The target is segregation and condensation protein B from the Terrabacteria group.

Target sequence: MKKAVLEGLLFVVGEEGLTFDQIEDVLEIDEEESKNLLYELKHDYEDENRGLRIDFLGNRFKLTTKYEHREYYQKLLENPETNTLSQAALETLAIIAYNEPITRVQIDAMRGVCSTQIIRKLVAKGFIKEVGRSDLPGRPILYETTSEFLDYFGLSTIKDLPDMNSFIEESEKEENEESDLYTSKYKEEVSE

Starting binder sequence: MEITEEEKKKKKIIRLEAAGLVIAEFKKKLGDEFTDEDQKELVKLGEDGKVSLRKLLIKAFFI

Structure prediction before any mutation:
Amino acid sequence: MKKAVLEGLLFVVGEEGLTFDQIEDVLEIDEEESKNLLYELKHDYEDENRGLRIDFLGNRFKLTTKYEHREYYQKLLENPETNTLSQAALETLAIIAYNEPITRVQIDAMRGVCSTQIIRKLVAKGFIKEVGRSDLPGRPILYETTSEFLDYFGLSTIKDLPDMNSFIEESEKEENEESDLYTSKYKEEVSE
Amino acid sequence: MEITEEEKKKKKIIRLEAAGLVIAEFKKKLGDEFTDEDQKELVKLGEDGKVSLRKLLIKAFFI
């Protein structure tokens, strides 16, 4: 039972991995039992019919893939149809979709970081396109979403984008109620 | 360096709008099997900027 839970914990933390201290604390076990569970789990993954292995690096244990299978993973990562958009890419795409037409400078201002590489990827994937230049100084390029974007997300028009304002307002209410009690104390100590 | 209240608001809005895209995608892919509970979960993950991880996990189960 605890071995199966440890396996699940290693899966959940992903590439970050777990230290001995974290395993001992979460499972409420001592060092010897922790070592035994890890050795048993590592041994289970040595079966060549299993695609994962346990690695110990940087004082952390983590699930990773079998090195000998790396060519299969490379093929998957090179296939654009199977690539998942990163959180940063999804956020950038949302900025464009909800504010189009928009320039890269405006996108960068909203993100707080440079978006050049992400925008290049979104253009290459066909989700956005250049639609002209702004009248602002420097005449920066304007971006919009494409019909391919609409098809992928199941939208008939850009106006069918989900209205997230109600969820934004609801989230602010809940955060304010909980943080008002805590933040009121903090504000009184910090405010001048 | 302190993040201003306005910058925190902007980041939360962006994260929730990213969740909106994923909600639209899953409504298309799952149809009636996409429940209100599924939507609430994606909104909650969106608040934390974690909607891309949940999308990957759901994709793994359905692909």

All the structures and binding outcomes described here were computed by a model, and none was measured.

The first candidate had arginine in place of the binder's Lys55, a helix 3 residue that only grazed the target's Tyr152. It ranked about level with its parent, the best design so far, and was not kept. Arg55 made a hydrogen bond to Tyr152, but the bond between the binder's Glu47 and the target's Ser171 disappeared, perhaps cancelling the gain.

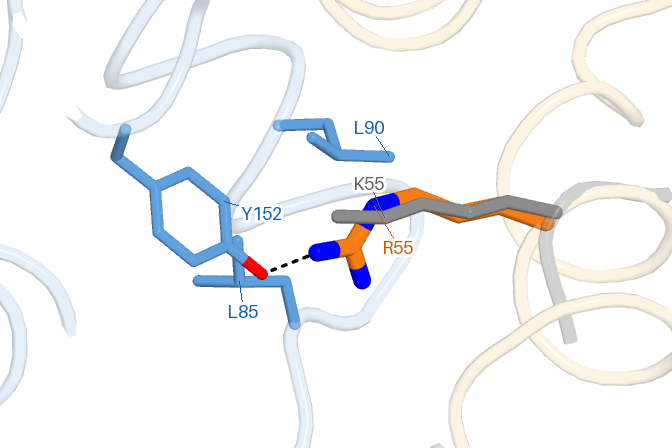
Arginine in place of Lys55 near Leu85, Leu90 and Tyr152, with the old side chain gray, the new one orange and target residues blue. These views use one predicted model apiece and draw its polar contacts as dashes; the description keeps to bonds found in a majority of the models.

Next came arginine in place of Ile14 and alanine in place of Val43. Ile14, in helix 1, had packed against the target's Glu91, Ile95 and Met110, and Val43, in helix 2, against its Phe167. The candidate ranked far worse, and the model could not place it reliably. A charge in a largely nonpolar patch or reduced cover for Phe167 could each have been responsible.

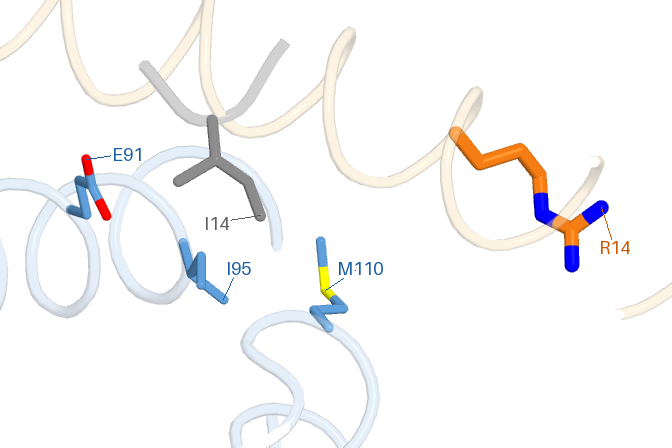
Arginine in place of Ile14, shown on the parent's pose with the target's Glu91, Ile95 and Met110.

Serine was tried in place of Arg15, which brushed the target's Glu91 from helix 1. This was a much poorer predicted binder, with no dependable pose. So slight a contact does not explain the drop, although serine may have weakened the helix or removed a useful charge attraction.

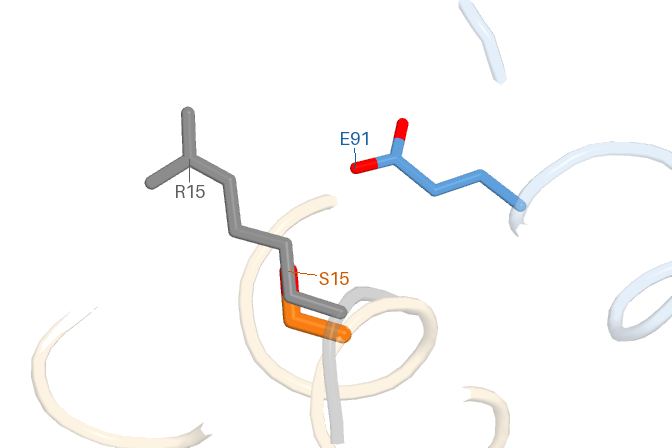
Serine in place of Arg15, shown on the parent's pose with the target's Glu91.

Another candidate combined glutamate in place of Leu16 with tyrosine in place of Leu21, both in helix 1. Leu16 had rested on the target's Ile168, while Leu21 sat among its Leu93, Ala94, Phe149 and Phe153. The pair was far inferior by the score and left the pose uncertain. Both replacements brought polar groups to greasy surfaces, so either was suspect.

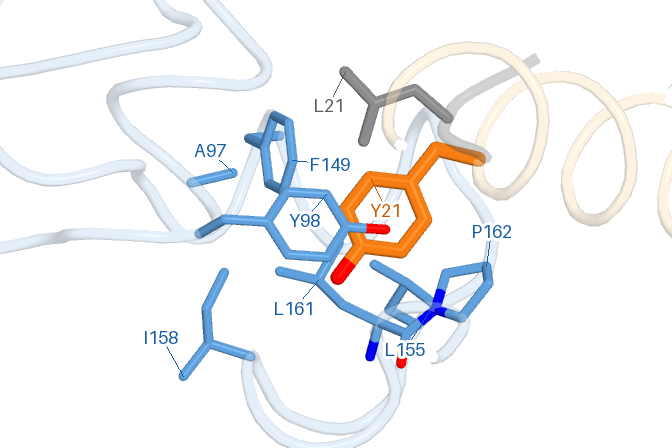
Tyrosine in place of Leu21, shown on the parent's pose with target residues including Ala97, Tyr98 and Phe149.

Tyrosine in place of Leu21 was then tested alone in that hydrophobic pocket. It too ranked far worse and could not be positioned with confidence. Tyrosine was therefore enough to do the damage, probably because its rigid ring did not fit a space suited to leucine.

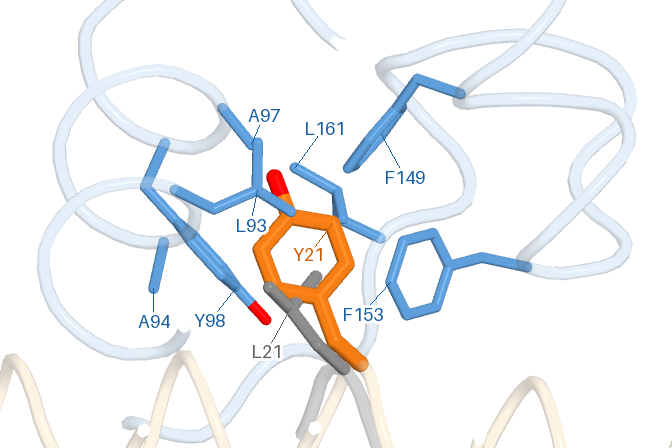
Tyrosine in place of Leu21, shown on the parent's pose with target residues including Leu93, Phe149 and Phe153.

Glutamate in place of Ile13 was paired with alanine in place of Lys29. These helix 1 residues had, respectively, packed against the target's Ile168 and skimmed its Tyr152. The result was expected to be a much weaker binder, and no convincing complex emerged. Losing the nonpolar contact at position 13 seemed the likelier cause, but the replacements were not separated.

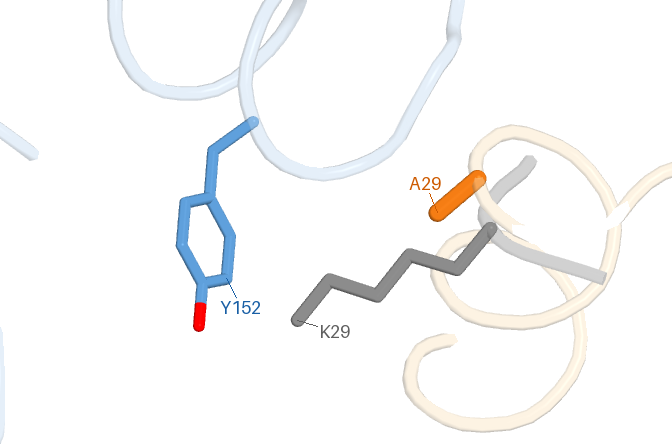
Alanine in place of Lys29, shown on the parent's pose with the target's Tyr152.

Tryptophan in place of Leu21 put a different ring at the pocket formed by the target's Leu93, Ala94, Phe149 and Phe153. It ranked far below the parent, again without a trustworthy pose. Since tryptophan lacks tyrosine's hydroxyl, bulk and shape looked like the shared problem.

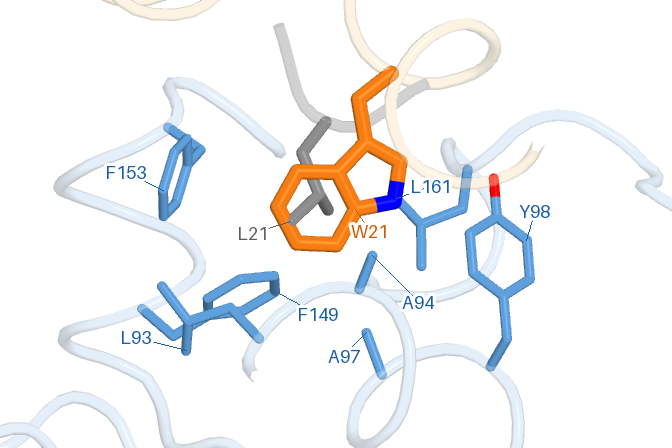
Tryptophan in place of Leu21, with target residues including Leu93, Ala94, Phe149 and Phe153.

The next candidate carried phenylalanine in place of Leu16 and methionine in place of Glu25. Leu16 had touched the target's Ile168, and Glu25, further along helix 1, had lain against its Tyr152 and Phe153, hydrogen bonding to the tyrosine. This was a far better predicted binder and became the parent.

Phe16 spread across the target's Met164, Phe167, Ile168 and Ser171, while Met25 kept the packing on both rings without the hydrogen bond. The pose shifted, bringing the binder's Lys10 and Ile13 against the target's Met110 and giving Lys10 a hydrogen bond to the backbone of its Ala109. The binder's Glu17 left the target's Met164, and Ala18 left its Leu90 and Glu91. Broader nonpolar cover at 16 and removal of a charge at 25 may both have helped, but neither was tested alone.

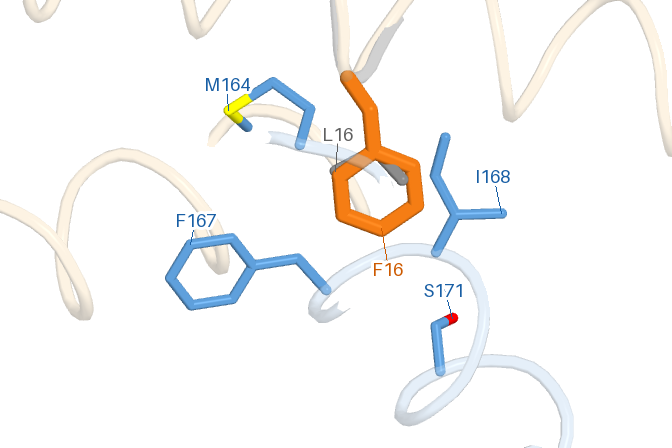
Phenylalanine in place of Leu16, with the target's Met164, Phe167, Ile168 and Ser171.

Methionine then went in place of Ile13, which now touched the target's Met110 and Ile168. The candidate ranked far worse. Met13 lay against the target's Asn165 and Ile168, and the pose moved, restoring the earlier contacts of the binder's Glu17 and Ala18 but losing those of Lys10. Isoleucine's compact, branched shape may have mattered as well as its hydrophobicity.

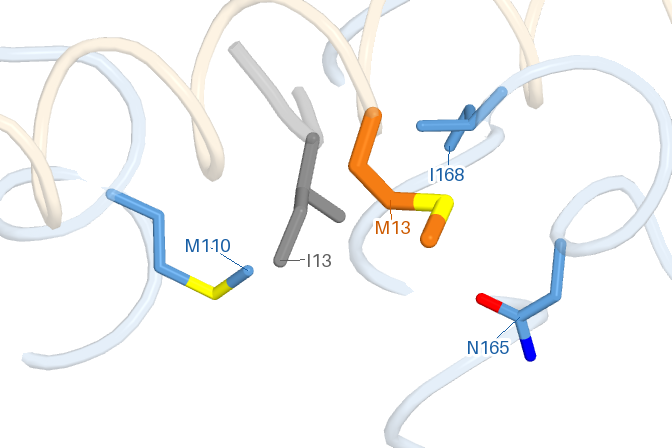
Methionine in place of Ile13, with the target's Met110, Asn165 and Ile168.

In helix 2, methionine was put in place of Glu47, which hydrogen bonded to the target's Ser171. This candidate was superior by the score and took over as parent, carrying Phe16 and Met25 with it. Met47 itself made no lasting contact. In the shifted pose, the binder's Ile23, Ala24 and Lys40 gained packing against the target's Met164, Pro162 and Phe167, respectively. The binder's Phe26 left the target's Tyr186, and salt bridges to the target's Glu15 and Lys185 were lost. The benefit was probably indirect, through better seating or less negative charge near an acidic target helix.

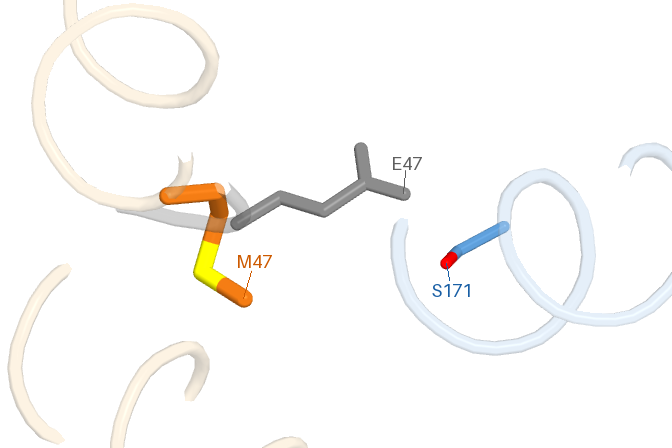
Methionine in place of Glu47, with the target's Ser171.

Alanine in place of Ile58 shortened a helix 3 side chain that leaned on the target's Thr84. The ranking was essentially unchanged, and the parent stayed. Ala58 had no persistent contact, suggesting that this touch on a target loop contributed little.

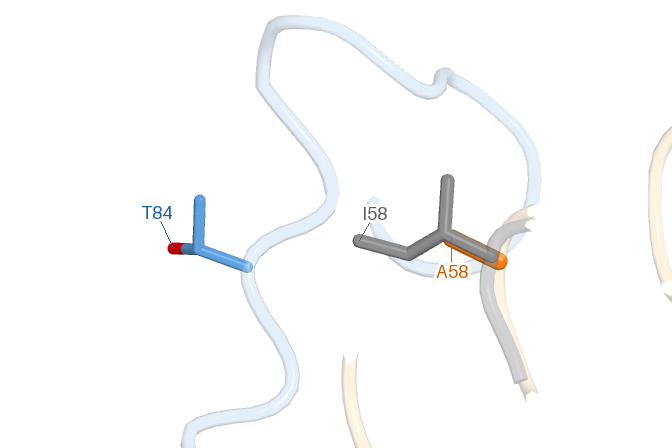
Alanine in place of Ile58, with the target's Thr84.

Tyrosine in place of Lys28 came together with isoleucine in place of Leu53. Lys28, in helix 1, had hydrogen bonded to the target's backbone at Asp151 and Tyr152 and packed against its Phe153 and Gly154. Leu53, in helix 3, had lightly touched the target's Gln87 and Leu90. The candidate was expected to be a weaker binder. Tyr28 kept the packing but not the bonds, and Ile53 grazed only Leu90. The pose shifted, bringing the binder's Leu57 onto the target's Phe153 but costing Ala24 its packing and Lys12 its salt bridge to the target's Glu175. This candidate could not show which replacement was responsible.

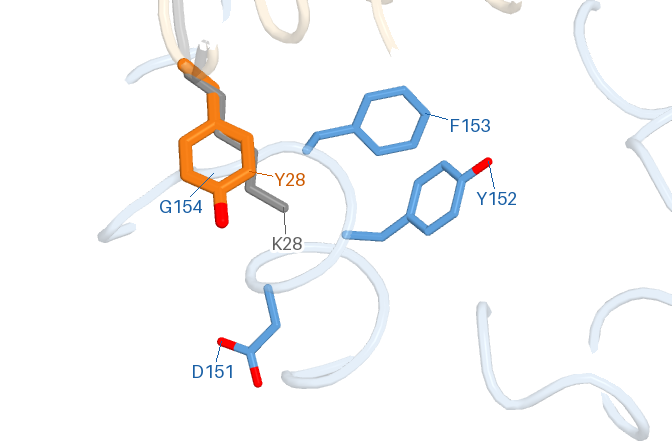
Tyrosine in place of Lys28, with the target's Asp151, Tyr152, Phe153 and Gly154.

Methionine was tried in place of Arg54, a helix 3 residue that lay along the target's Leu85, Ser86 and Gln87, with a backbone hydrogen bond to Gln87. It ranked worse. Met54 extended the packing to the target's Thr84 and Leu90, but the hydrogen bond was gone. Wider contact apparently did not make up for that bond or for arginine's charge.

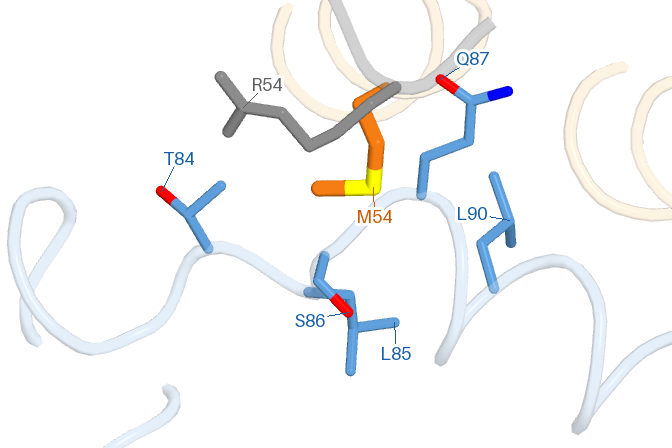
Methionine in place of Arg54, with the target's Thr84 to Gln87 and Leu90.

The following candidate had arginine in place of Ile13, which in this parent packed on the target's Ile168, and methionine in place of Lys28, the backbone partner of its Asp151 and Tyr152. It was a poorer predicted binder. Arg13 kept Ile168 and hydrogen bonded to the target's Asn165, while Met28 retained only its packing. The binder's Lys10 came away from the target's Met110, and Glu17 from its Ala94 and Asn99. Similar losses had accompanied Met13, hinting that position 13 helped to seat helix 1, though Met28 could not be excluded.

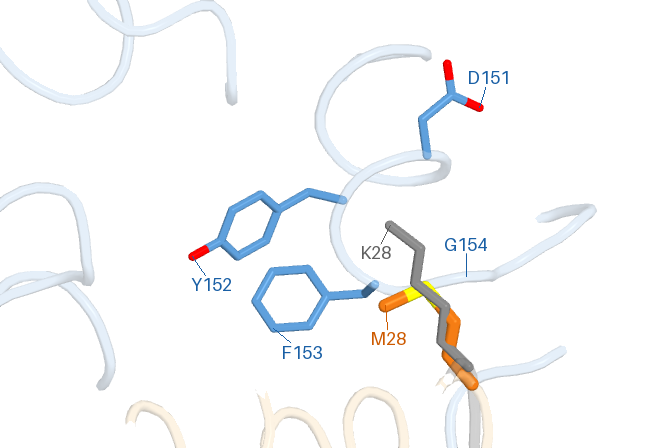
Methionine in place of Lys28, with the target's Asp151, Tyr152, Phe153 and Gly154.

Methionine in place of Ala19 enlarged a helix 1 residue that just reached the target's Met164. The candidate was comparable by the score and was not adopted. Met19 made the same faint contact, so its extra length probably lay outside the interface.

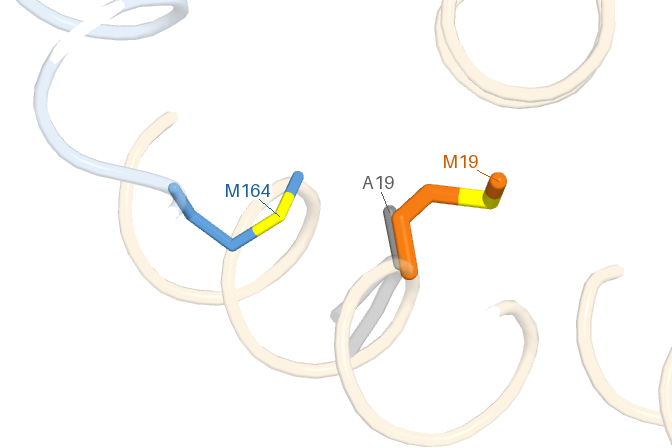
Methionine in place of Ala19, with the target's Met164.

Tyrosine in place of Leu21 returned, now with proline in place of Ile23. Leu21 filled its pocket, which here included the target's Leu90, and Ile23 packed against the target's Pro162 and Met164. The candidate ranked far worse, with no credible pose. Tyrosine alone had already had that effect in the starting design, and proline, which lacks a backbone NH, may also have disrupted helix 1.

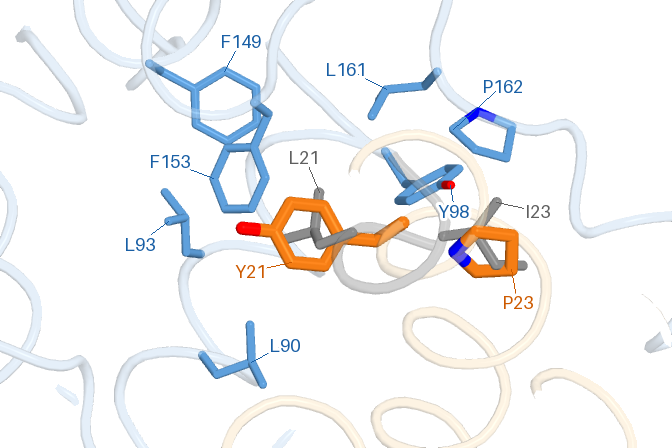
Tyrosine in place of Leu21 and proline in place of Ile23, shown on the parent's pose with target residues including Leu93, Phe153 and Pro162.

Tryptophan in place of Ile14 was combined with methionine in place of Gly20. Ile14 had nestled among the target's Glu91, Ile95, Met110 and Arg111, and Gly20 had lain just within reach of its Tyr98, Pro162 and Met164. The model expected a much weaker binder and could not settle on a pose. Both replacements added bulk where helix 1 faced the target, so crowding at either site was plausible.

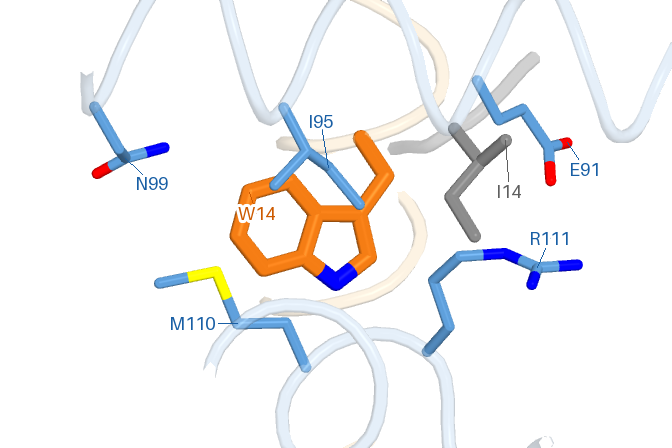
Tryptophan in place of Ile14, with the target's Glu91, Ile95, Asn99, Met110 and Arg111.

Tyrosine in place of Lys28 was also tested alone, again changing the residue that bonded to the target's backbone at Asp151 and Tyr152. It ranked about the same, and the parent was retained. Tyr28 packed against the target's Phe153 and Gly154 without those bonds, so they appeared dispensable. The earlier loss with this replacement thus pointed to Ile53, alone or in combination with it.

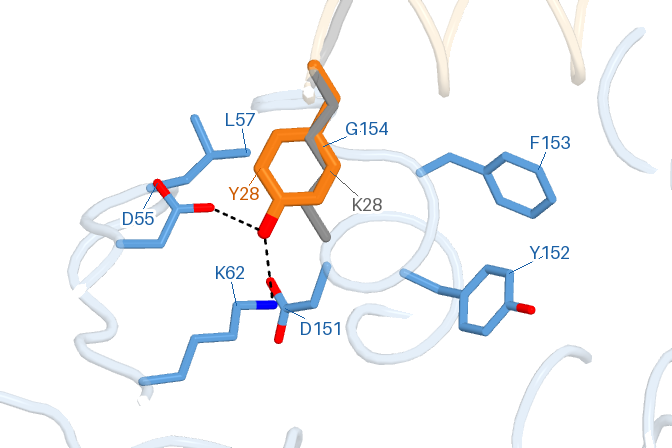
Tyrosine in place of Lys28, with target residues including Asp151, Tyr152, Phe153 and Gly154.

The best design overall carried Phe16, Met25 and Met47. It ranked far better than the start, and its interface was predicted with confidence.

Final binder sequence: MEITEEEKKKKKIIRFEAAGLVIAMFKKKLGDEFTDEDQKELVKLGMDGKVSLRKLLIKAFFI

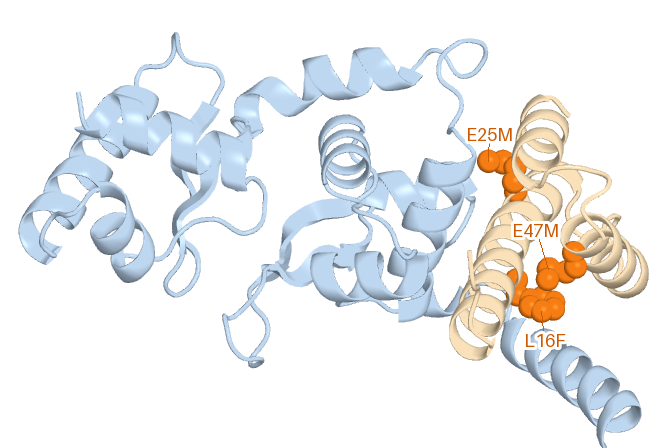
The final complex, with the target pale blue, the binder pale orange and the side chains that differ from the start as orange spheres.

For this target, the predictions favor a binder whose helix 1 lays well-fitted nonpolar side chains across the interface. They favor leucine at 21, in the target's pocket around Leu93, Phe149 and Phe153, and isoleucine at 13, against its Ile168. Isoleucine at 14 and glycine at 20 also look worth keeping, though they were changed only in pairs. Phenylalanine at 16, over the target's Met164, Phe167 and Ile168, is favored together with methionine at 25, beside its Tyr152 and Phe153. Methionine is preferred to glutamate at 47, and arginine is preferred at 15 and at 54, where the binder meets the target's Leu85 to Gln87. Binder positions 19, 28, 55 and 58 tolerated the single replacements tried.

The predictions argue most clearly against large aromatic rings at 21, methionine at 13 and serine at 15. Less directly, they discourage charge on the nonpolar face of helix 1, extra bulk at 14 or 20, proline within that helix and isoleucine at 53.